Scientist: An aspartate sits on an acidic loop at this site on our target, a regulatory protein from Nocardiopsaceae. The binder is a nanobody, numbered sequentially rather than by an antibody scheme.

The target reads: MRSIPVDTSQMVFIAAGSPRPKVKDRQTGEIKYNADGSPMWQLKVLAQVEDNDAETLLVSFPATNAITARLGTPLTVQGLTAIPWETNGRHGVAFSASSIAPLDLRRAAE

The starting binder reads: QLQLVETGGGLVKPGGSLRLSCVVSGFPVSTAVMAWVRQAPGKELEWVSTILVRDGLIYYEDSVRGRFTISTDNAKNTLYLQMSSLKPEDTAVYYCARIVPSRRGIGPTMDPWGQGTQVTVSS

The predicted pose of the binder on its target:
Amino acid sequence: MRSIPVDTSQMVFIAAGSPRPKVKDRQTGEIKYNADGSPMWQLKVLAQVEDNDAETLLVSFPATNAITARLGTPLTVQGLTAIPWETNGRHGVAFSASSIAPLDLRRAAE
Amino acid sequence: QLQLVETGGGLVKPGGSLRLSCVVSGFPVSTAVMAWVRQAPGKELEWVSTILVRDGLIYYEDSVRGRFTISTDNAKNTLYLQMSSLKPEDTAVYYCARIVPSRRGIGPTMDPWGQGTQVTVSS
């Protein structure tokens, strides 16, 4: 299955939950790791494209440490990709990003 | 031209109330993602509240939840912050801002910003 780059130039991202470790195996609790050895995380994100209704996405991303994501605050999302999947008559889209970080207000104000 | 103008600040005693207004020109508030942020003297900017106006989704920083209410009047293209049960630690310059998509790939930013309105809570 191919990953599809998402054009984020017209998107606003808002934290809609807290980051949680992504589990490789629910029975063992084994954490999934990125190819570079970083732990994988998942975060619920509200995404607004232009003036459309916001949609909730569950985004997977690598990070050495848990990021701080306050509910309702803007997020930097880089390298967003959509991964369509289909299994046993069910289908959906998984999302991953190269990085997610909270917006630094000091830098945004400039 | 895009412009945000904050008004409604002032000096108030602890336990008092103020209503801040942010009059918006150049874009419709009704489809915007808007925020209030504040800066106390000598401190970094602090996020206060976010509203996704189209969706009616509202979020508050923990220390103001239950005391502050963000709202809009789309017909007047105006954003409000109703502040109640004010405390000395709420003393700050308050800014309204629009949250917009990334500029130059840095991620979402806040642009434009208002000039701010001073709120002073003191005995």

What surrounds that aspartate?

Colleague: Target D53 faces R54 and D55 in the binder's CDR2 loop. Elsewhere, CDR3 lies across target V12, P74 and L75. Structures and outcomes here are all computed, with a prediction rather than an assay deciding each verdict.

Scientist: What happens with binder mutations D55→Q and G107→A?

Colleague: Predicted affinity is higher, making this candidate the running best. Glutamine keeps the hydrogen bond to the backbone of target A54 while removing a negative charge beside target D53. That plausibly relieves repulsion, although the new alanine, which grazes target D104, may contribute.

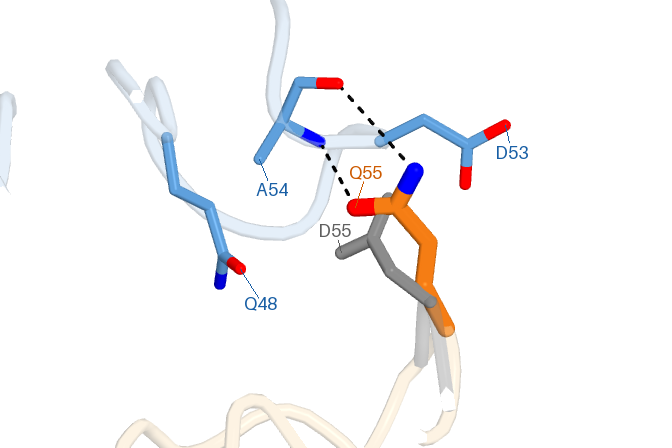
D55→Q beside target Q48, D53 and A54, with the old side chain gray, the new one orange and target residues blue. Here and below, any dashes link polar atoms that lie close in one sampled model; the discussion ignores those that don't recur across predictions.

Scientist: From there, how about R54→H, Q55→H and S102→F?

Colleague: The calculation strongly disfavors them. Binder H55 gains hydrogen bonds, but position 54 loses its salt bridge to target D53, and the phenylalanine finds little to touch. The lost charge pair is only one possible cause.

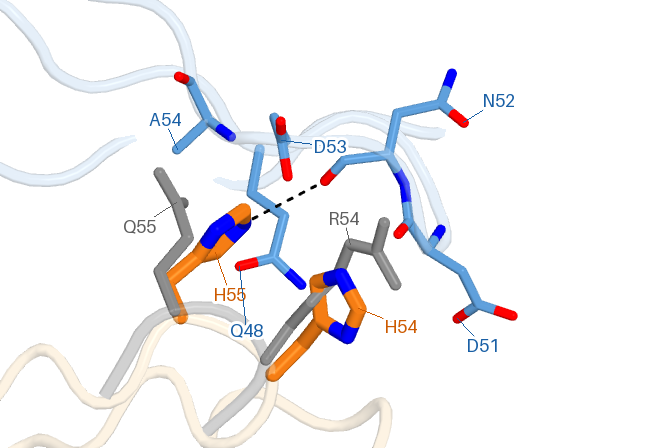
Q55→H and R54→H near target Q48, D51, N52, D53 and A54.

Scientist: And L57→I with P108→T?

Colleague: This pair is favored and joins the running best. Binder 57 rests against target L46 either way. Where proline made only glancing contact, threonine hydrogen-bonds to the backbone of target F13 and L75. Its hydroxyl and backbone NH offer donors that proline lacks, a likely but not isolated explanation.

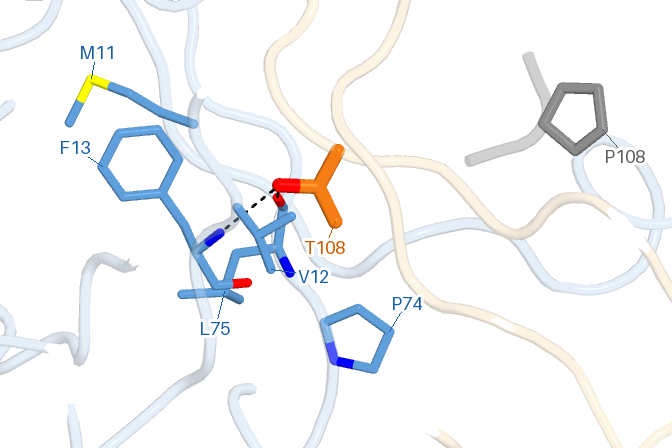
P108→T near target F13 and L75, with the old binder laid onto the new pose.

Scientist: What do R54→I and Y59→F do?

Colleague: Predicted affinity is essentially unchanged, so neither is kept. Phenylalanine preserves the contacts with target I14, L46, L71 and G72, suggesting that the ring matters more than the hydroxyl. Isoleucine touches target D51 and gives up the salt bridge, which therefore looks dispensable here.

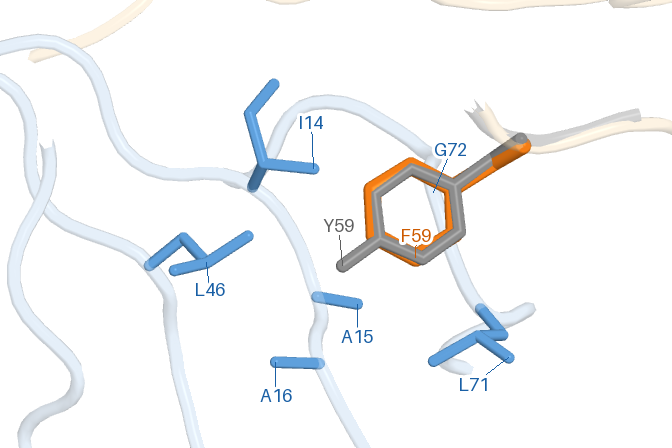
Y59→F among target I14, L46, L71 and G72.

Scientist: How do T31→Q and G105→Y fare?

Colleague: They lower predicted affinity. Binder 31 keeps its contacts with target Q48 and D51, while the tyrosine finds no stable partner and neighboring binder I106 loses target Q78. Perhaps the loop needs glycine's flexibility.

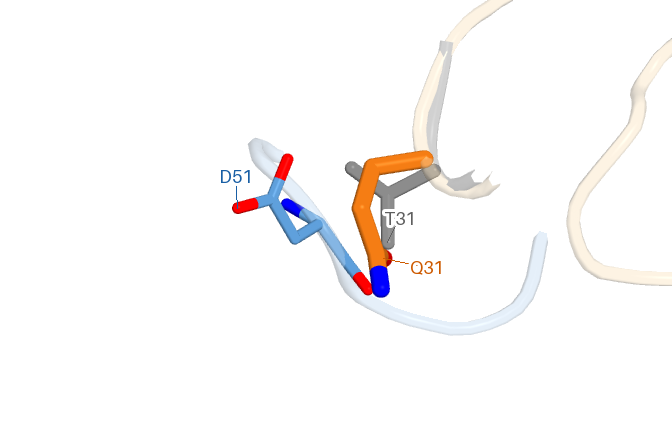
T31→Q beside target D51.

Scientist: What about V33→D and Y59→A?

Colleague: Predicted affinity is much lower. Aspartate gains a hydrogen bond to target Q48, but alanine no longer reaches target I14, L46 or L71. Uncovering that hydrophobic patch could be costly, as could placing a charge beside it.

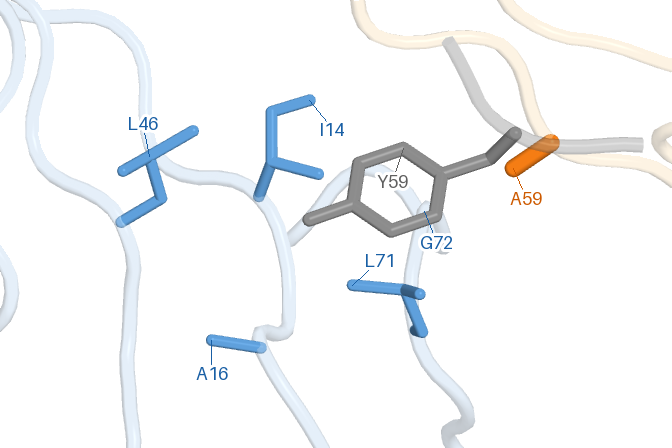
Y59→A with target I14, L46, L71 and G72.

Scientist: Suppose the candidate carries V33→I, P101→L and T109→R.

Colleague: It is strongly disfavored. Proline lay along target S9 through V12, whereas leucine meets only Q10 and M11. Binder I33 gains packing against target V12 and Q48, and position 109 stays peripheral. I suspect the loss of proline's compact fit.

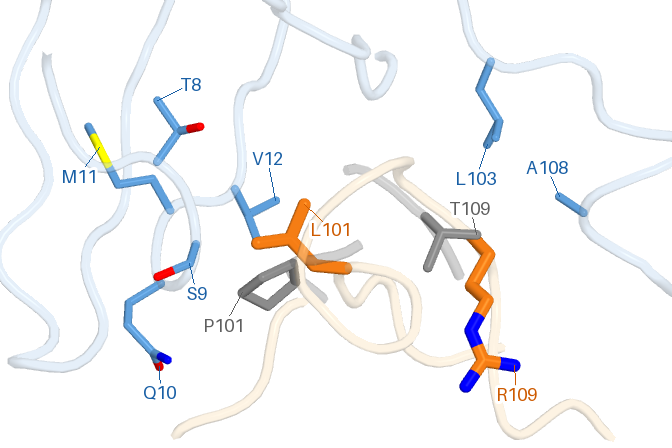
P101→L and T109→R with target T8 through V12, L103 and A108.

Scientist: And P101→L paired with Q55→I?

Colleague: Here too, predicted affinity is far lower. The binder cannot be placed reliably, so there are no new contacts to explain the result.

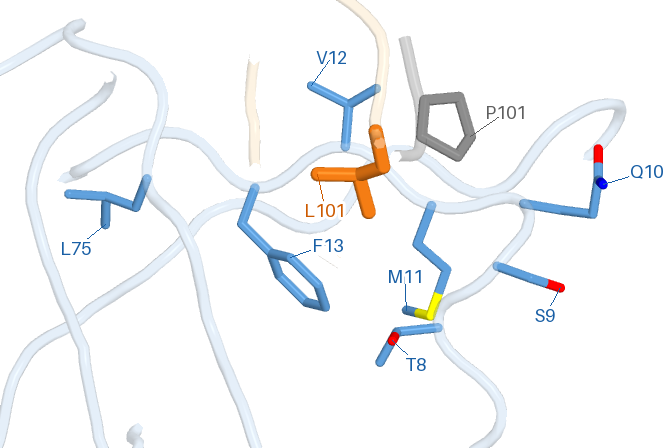
P101→L near target T8 through F13 and L75.

Scientist: What comes of I106→V and M110→L?

Colleague: The calculation disfavors them. The shorter valine keeps target T76 but loses Q78. Leucine keeps target L103 and gains A108, yet loses P74 and L105, which methionine's long, flexible chain may span more easily.

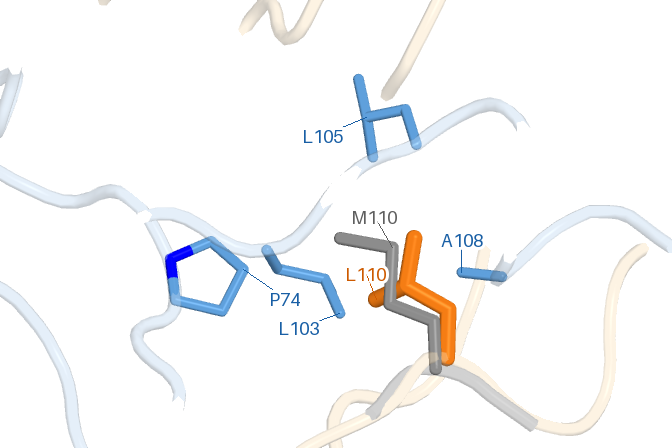
M110→L among target P74, L103, L105 and A108.

Scientist: How about T31→A and L52→I?

Colleague: Predicted affinity stays about level, and the running best stands. Alanine loses the hydrogen bond to target Q48 and only brushes D51, while binder 52 makes scant contact either way. Neither seems to bear much load.

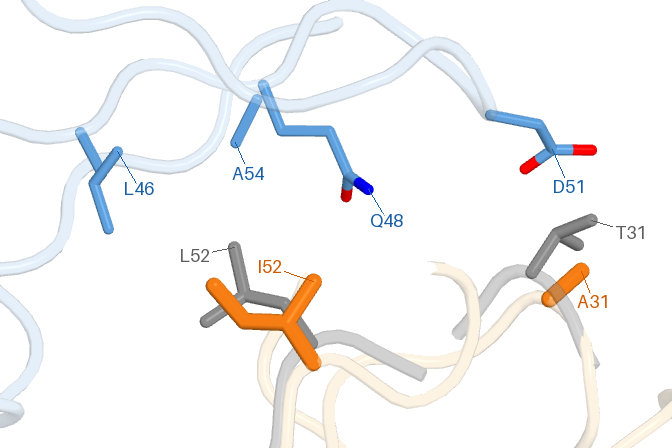
L52→I and T31→A near target L46, Q48, D51 and A54.

Scientist: What of V53→T with Q55→D?

Colleague: That candidate has lower predicted affinity. Binder 53 makes no lasting contact in either form. Aspartate returns a negative charge to the neighborhood of target D53, consistent with repulsion, and binder T31 also loses its contacts.

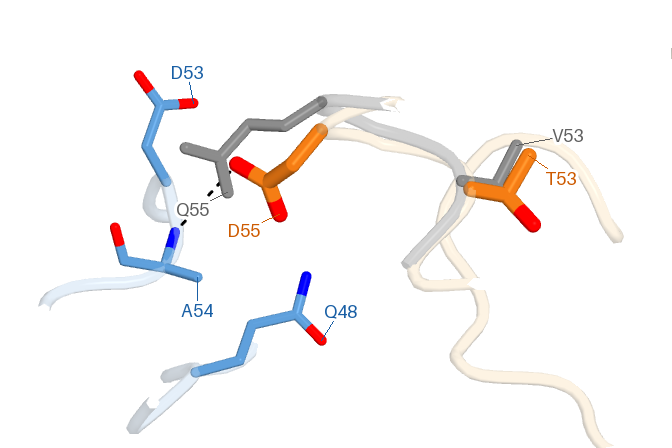
Q55→D and V53→T with target Q48, D53 and A54.

Scientist: And Q55→E with P101→A?

Colleague: They are heavily disfavored. Glutamate also puts like charge near target D53, while alanine loses proline's contacts with target S9 and V12. Either or both could be responsible.

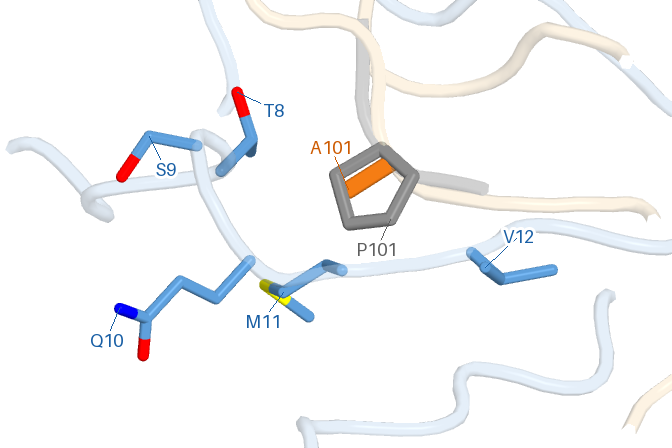
P101→A along target T8 through V12.

Scientist: What happens with Y59→L, I99→L and T108→I?

Colleague: Predicted affinity falls sharply. Binder 59 loses target I14 and L46, and binder 99 loses target V12 and I14. Binder 108 trades its hydrogen bonds for packing against target V12, F13 and L103. Hydrophobicity alone apparently cannot replace shape and polar pairing, though the individual costs are unresolved.

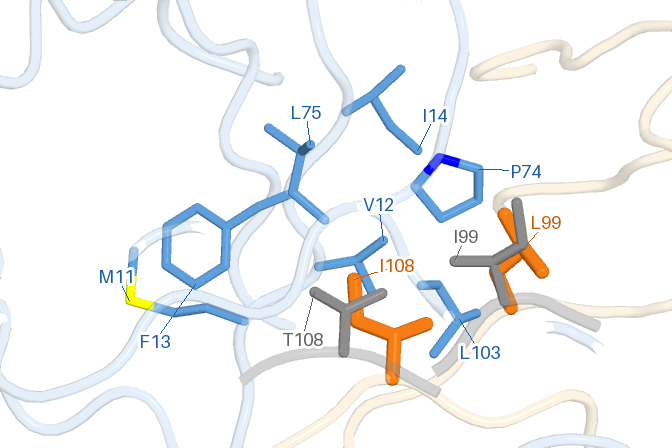
T108→I and I99→L with target V12, F13, I14, P74 and L75.

Scientist: How do L52→I and Q55→R compare?

Colleague: The calculation disfavors them by a wide margin. Arginine touches target D53 without forming a salt bridge, and keeps the hydrogen bond to target A54 but not the packing. Binder I52 gains target L46 as binder Y59 loses it. Since L52→I was tolerated in another pairing, the bulky arginine is the likelier cause.

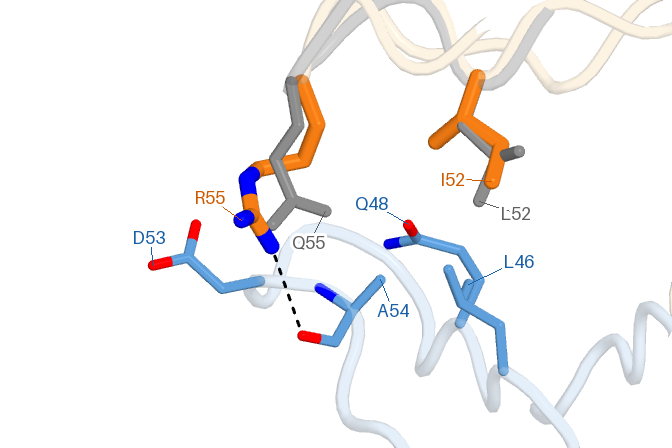
Q55→R and L52→I near target L46, Q48, D53 and A54.

Scientist: What if T31→S accompanies Q55→E and P101→A?

Colleague: Predicted affinity is lower than for the running best. Glutamate again crowds the charge of target D53, and alanine again misses target S9 and V12. The drop is smaller than without T31→S. Serine's faint contact with target D51 doesn't explain that, though glutamate now hydrogen-bonds to target Q48.

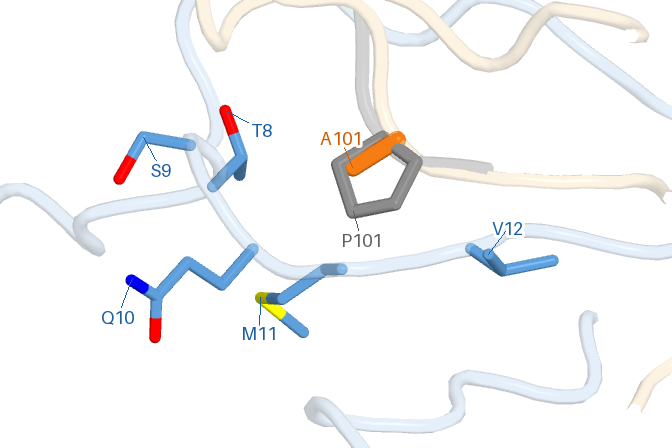
P101→A beside target T8, S9, Q10, M11 and V12.

Scientist: And I57→M, I58→M and I106→T?

Colleague: Predicted affinity is higher, and all three are carried forward. Binder 57 still meets target L46, and binder 58 stays out of steady contact. Threonine retains target T76 and Q78 and adds a main-chain hydrogen bond with V77. That bond doesn't use the hydroxyl, so threonine may help the loop settle against the strand, but the methionines could share the credit.

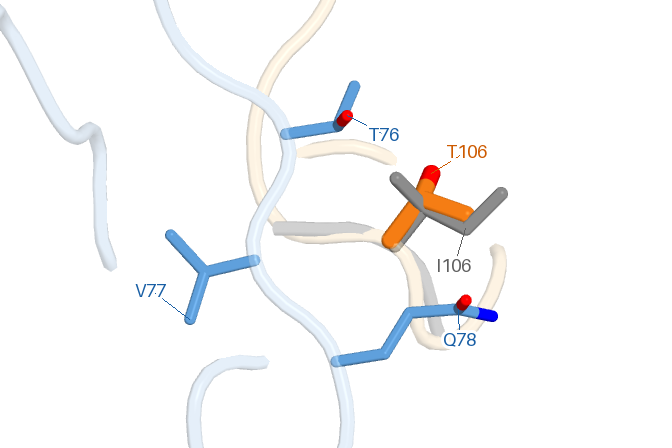
I106→T against target T76, V77 and Q78.

Scientist: Which design is best overall?

Colleague: That last candidate, with predicted affinity far above the start. Relative to the starting binder, it carries D55→Q, L57→M, I58→M, I106→T, G107→A and P108→T.

Its sequence is: QLQLVETGGGLVKPGGSLRLSCVVSGFPVSTAVMAWVRQAPGKELEWVSTILVRQGMMYYEDSVRGRFTISTDNAKNTLYLQMSSLKPEDTAVYYCARIVPSRRGTATTMDPWGQGTQVTVSS

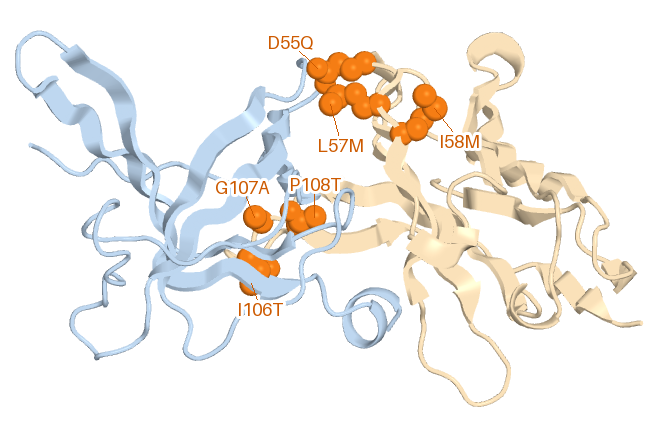
The whole final complex, with the target pale blue, the binder pale orange and side chains that differ from the start as orange spheres.

Scientist: So what does this target want from a binder?

Colleague: The predictions favor a CDR3 that hydrogen-bonds to the target's strand backbones, with threonines at binder 106 and 108 flanking a small alanine. They also favor closely fitting nonpolar groups on the binder: I99 and P101 over target V12, M110 reaching target P74 and L105, a hydrophobic residue at 57 against target L46, and an aromatic ring at 59. At binder 55, facing the acidic loop, neutral glutamine fares best.

Candidates with a charge of either sign at binder 55, no ring at 59, a replacement for P101 or tyrosine at 105 are all disfavored, so those are changes to avoid. Because the mutations come in groups, each preference remains an inference.